Biochemist: The target is a Ubiquitin Mut7-C domain-containing protein from Betaproteobacteria: MRTVPTASPVPPDPAPGQVAHITLKLMATLTDYLPPPRQGHQIGLDLPAGTTIQDVVERFRLPWQLVHLVLVDGVYIYPDQRDIRALRDGETLAIWPPVAGG

The starting nanobody, numbered sequentially, is: EVQLLESGGGEVQPGGSLRLSCAASGFTYSNSIDSWYRQAPGKQREWVSTIDFEGDTDYAESVKGRFTISRDNAKNTLYLQMSSLRAEDTAVYYCAKLVLVLRGGDLGPVGQYWGQGTLVTVKP

Structural biologist: Every structure and outcome here comes from prediction, with nothing measured in a lab.

Biochemist: What does D58→Y do in the binder's CDR2?

Structural biologist: D58 forms a salt bridge with target K25 and a hydrogen bond with target H41. Predicted binding is about the same with tyrosine, so the starting design remains the parent. The ring lies against target D73, G74 and T92 in a shifted pose, where gains and losses may cancel.

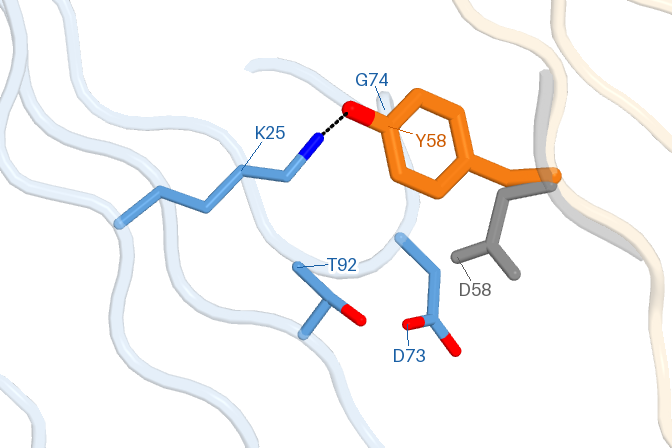
D58→Y near target K25, D73, G74 and T92, with the old side chain gray, the new one orange and target residues blue. Throughout, dashed lines are the polar contacts of just the one model drawn; the text counts only contacts that most of the models share.

Biochemist: And L98→Y, in CDR3?

Structural biologist: L98 rests against target Y76. The calculation strongly disfavors this candidate. It yields no reliable pose, so I can only suggest that a larger, more polar ring fits poorly here.

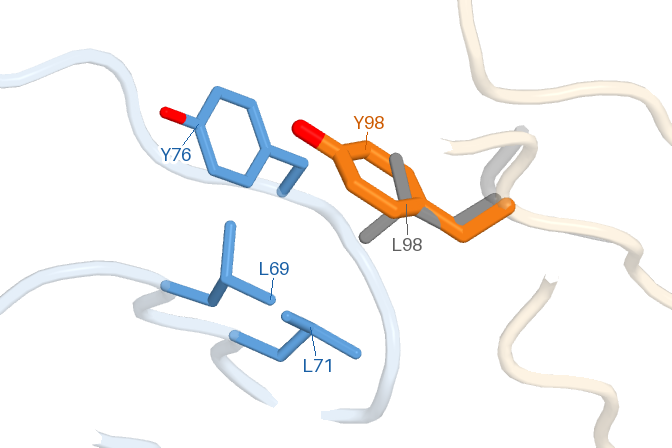
L98→Y laid onto the parent's pose, with target L69, L71 and Y76.

Biochemist: What about P109→L?

Structural biologist: This CDR3 proline also leans on target Y76. With leucine, predicted binding is weaker. The binder's placement is too uncertain to read contacts, but proline may both stiffen the loop and suit the aromatic ring.

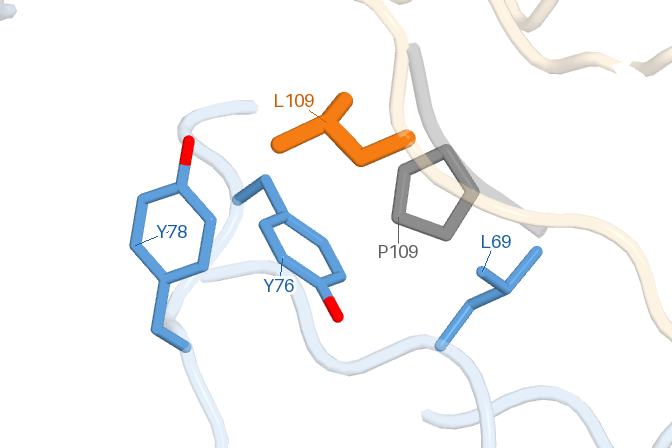
P109→L with target L69, Y76 and Y78.

Biochemist: How does L107→P fare?

Structural biologist: In CDR3, L107 touches target V99 and G101, while its backbone hydrogen-bonds to target H68 and the backbone of V99. Proline is disfavored by the calculation. No dependable pose emerges, though proline lacks a backbone NH and restricts the chain, which could upset that pairing.

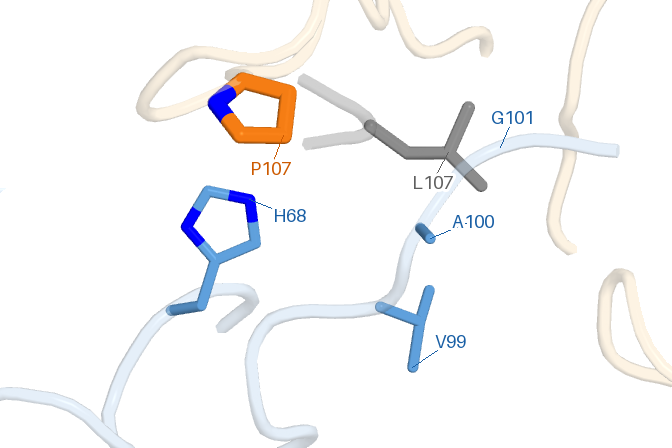
L107→P laid onto the parent's pose, with target H68, V99, A100 and G101.

Biochemist: What happens with D58→L?

Structural biologist: It removes the aspartate's links to target K25 and H41. Predicted binding is stronger, and this candidate becomes the parent. Leucine packs against K25, while binder W47, D56 and L98 gain contacts with target T92, M27 and L71, respectively. Covering the lysine's hydrocarbon stem may be worth more here than pairing with its charge.

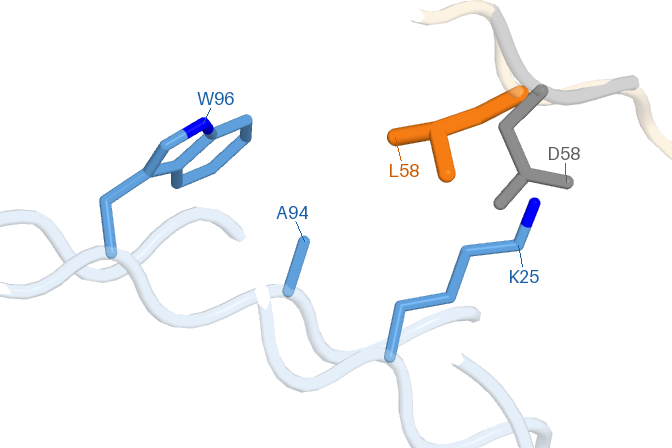
D58→L with target K25, A94 and W96.

Biochemist: And L58→T from there?

Structural biologist: The leucine's contact with target K25 is nonpolar. The calculation favors threonine, which is carried forward. It keeps the packing and adds a hydrogen bond to K25, and binder D56 gains a salt bridge to that lysine. A compact polar residue probably lets both positions engage it.

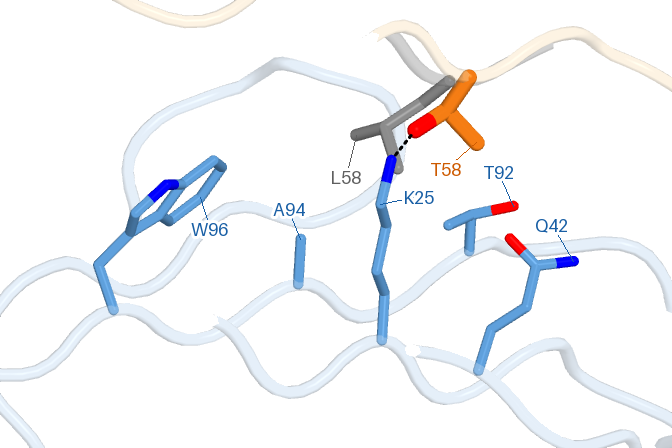
L58→T with target K25, Q42, T92, A94 and W96.

Biochemist: What does L102→N do?

Structural biologist: L102, in CDR3, only grazes target G101. Predicted binding hardly moves, so the parent stays. Asparagine sits against G101 and binder G105 pairs with that residue's backbone, but losses elsewhere, including binder Y37's hydrogen bond to target G74, may offset this.

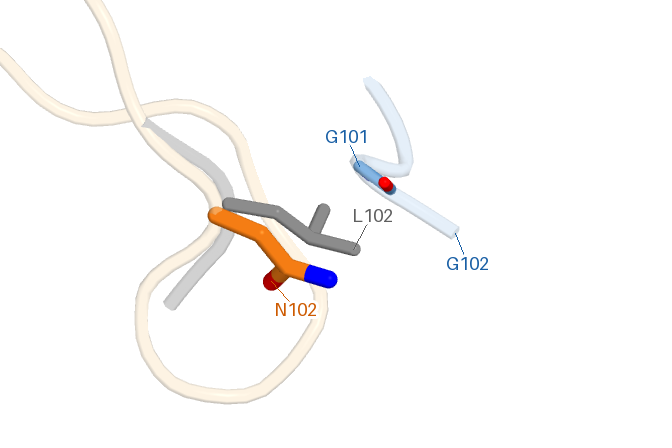
L102→N with target G101 and G102.

Biochemist: How about G108→N?

Structural biologist: This CDR3 glycine scarcely reaches target H68. Asparagine gives stronger predicted binding and joins the parent. It hydrogen-bonds to H68, and neighboring L107 picks up target A100. The gain could come from those contacts or from making the loop less flexible.

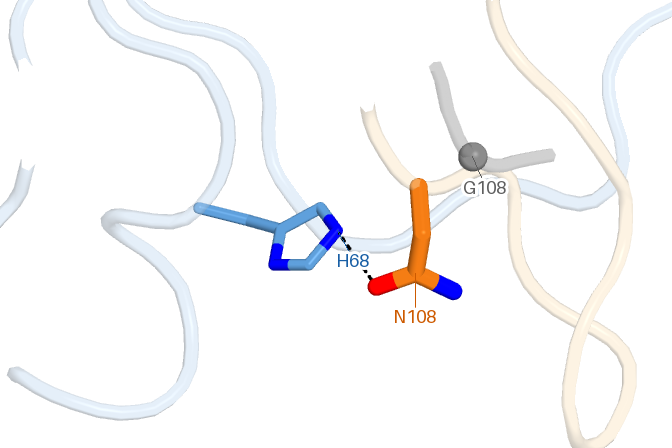
G108→N with target H68.

Biochemist: And L107→I?

Structural biologist: L107 now lies against target A100 and G101, with its backbone bonded to target H68 and V99. Predicted binding is much weaker. The backbone bonds survive, but isoleucine packs against V99 instead. Branching closer to the backbone may keep it from fitting along A100 and G101.

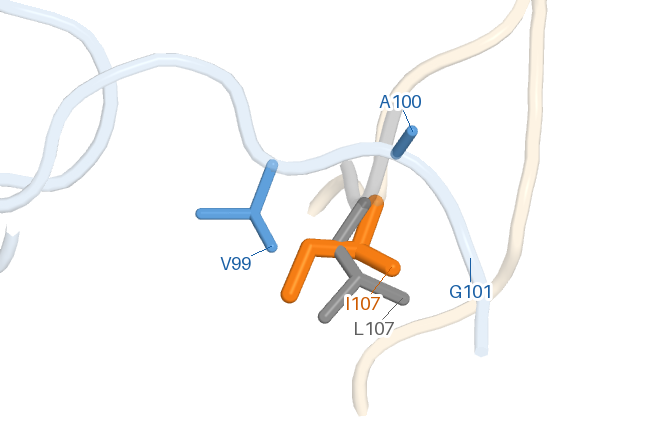
L107→I with target V99, A100 and G101.

Biochemist: What about S35→Y, in CDR1?

Structural biologist: S35 just brushes target G74. The change is heavily disfavored by the calculation. Tyrosine touches G74 and hydrogen-bonds to its backbone, but binder D56 loses its contacts with target K25 and M27. The added bulk seems to disturb the neighboring interface.

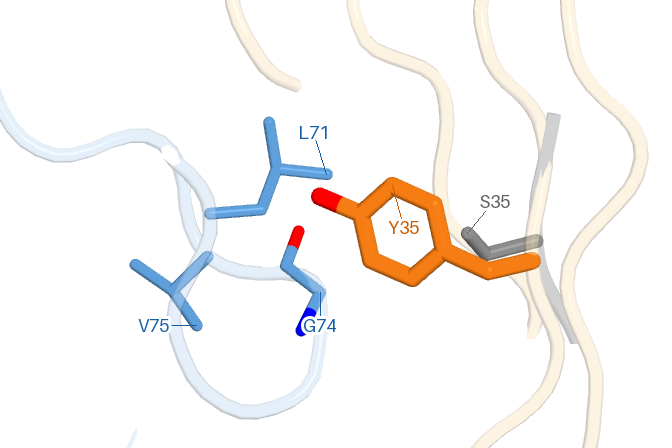
S35→Y with target L71, G74 and V75.

Biochemist: How does N108→Q compare with the parent?

Structural biologist: N108 hydrogen-bonds to target H68. The calculation has no clear preference, so asparagine stays. Glutamine makes only glancing contact with H68, which suggests that the hydrogen bond itself is dispensable.

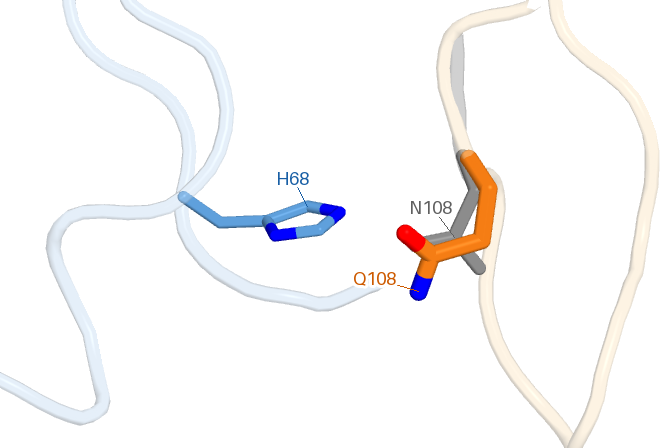
N108→Q with target H68.

Biochemist: And S35→N?

Structural biologist: The parent's serine has only its faint contact with target G74. Asparagine makes predicted binding far weaker. It packs against G74 and bonds to its backbone, so the contacts don't explain the drop. Space may be too tight for anything larger than serine.

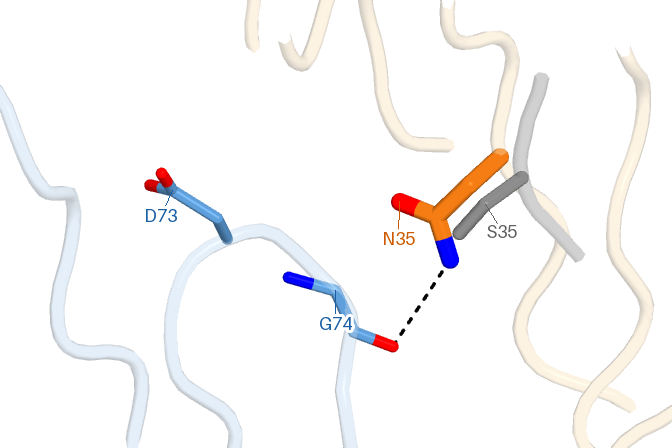
S35→N with target D73 and G74.

Biochemist: What does D56→S do?

Structural biologist: D56, in CDR2, makes the salt bridge to target K25 and touches target M27. This candidate is disfavored by the calculation. Serine hydrogen-bonds to K25, but the M27 contact goes, as does binder T58's packing against K25. A neutral hydroxyl probably cannot replace the charge pair.

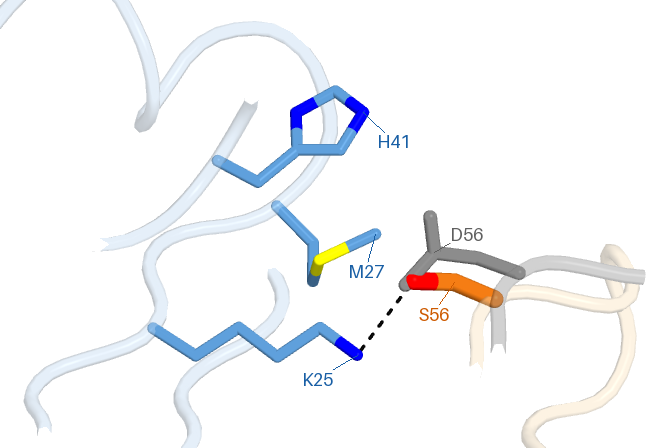
D56→S with target K25, M27 and H41.

Biochemist: What about L102→I?

Structural biologist: In the current parent, L102 rests on target A100. Predicted binding is essentially unchanged, and leucine stays. Isoleucine meets target G101 instead; taken with the asparagine result, that suggests a tolerant position.

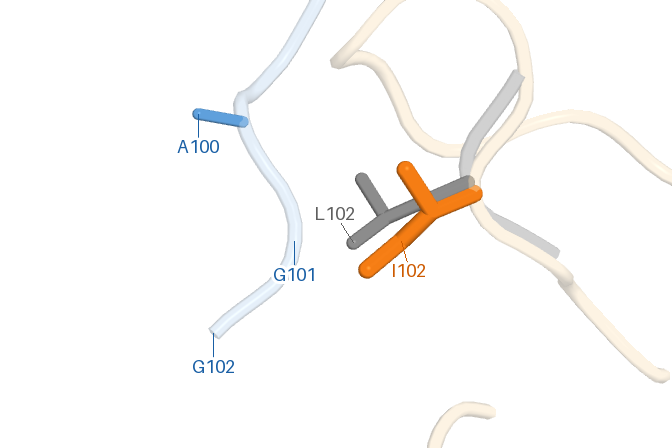
L102→I with target A100, G101 and G102.

Biochemist: How does S35→Q fare?

Structural biologist: It replaces the serine that skims target G74. The calculation disfavors it by a wide margin. Glutamine only grazes target K25, L71 and G74, and the pose shifts, separating binder I33 from target L71 and breaking binder D56's salt bridge. Crowding would account for all three larger residues tried here.

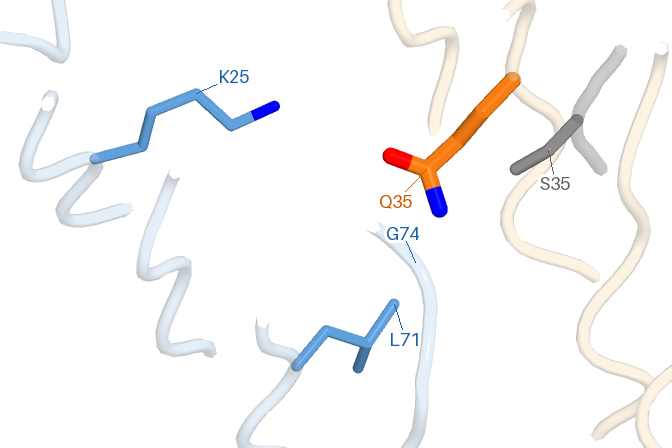
S35→Q with target K25, L71 and G74.

Biochemist: And N108→D?

Structural biologist: The parent's neutral amide hydrogen-bonds to target H68. With aspartate, predicted binding is weaker. The hydrogen bond remains and the shape is similar, so the likely cost is the negative charge, perhaps because it is harder to draw out of water.

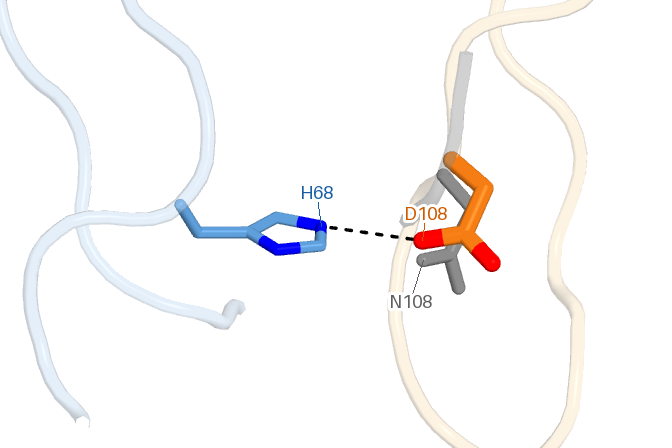
N108→D with target H68.

Biochemist: Which design comes out best overall?

Structural biologist: The one carrying D58→T/G108→N, with a confidently modelled interface and much stronger predicted binding than the start: EVQLLESGGGEVQPGGSLRLSCAASGFTYSNSIDSWYRQAPGKQREWVSTIDFEGDTTYAESVKGRFTISRDNAKNTLYLQMSSLRAEDTAVYYCAKLVLVLRGGDLNPVGQYWGQGTLVTVKP

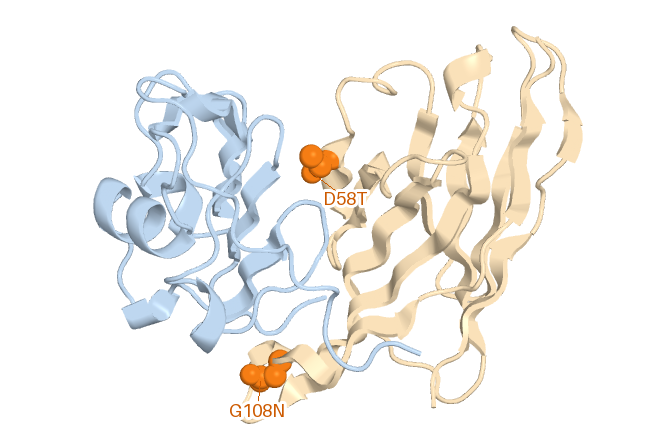
The final complex, with the target pale blue, the binder pale orange and the side chains from D58→T/G108→N as orange spheres.

Biochemist: So what does this target want from a binder?

Structural biologist: The predictions favor nonpolar packing against target L71 and Y76, with leucine at binder position 98 and proline at 109. They also favor leucine at 107, lying along the target's C-terminal tail while its backbone pairs with target V99. Around target K25, the preferred arrangement is aspartate at binder 56 and a small, neutral threonine at 58. Near target H68, a neutral amide suits binder 108.

Binder I33, D52 and F53 surround target W96 in the model, and framework Y37 and W47 meet the region around target D73, though none of these is tested by a change. Binder 102 accepts asparagine or isoleucine.

The changes to avoid, by these predictions, are enlarging S35, putting tyrosine at 98 or leucine at 109, swapping L107 for proline or isoleucine, removing the charge at 56 and adding a negative one at 108. A new hydrogen bond alone is a poor guide to what the calculation favors.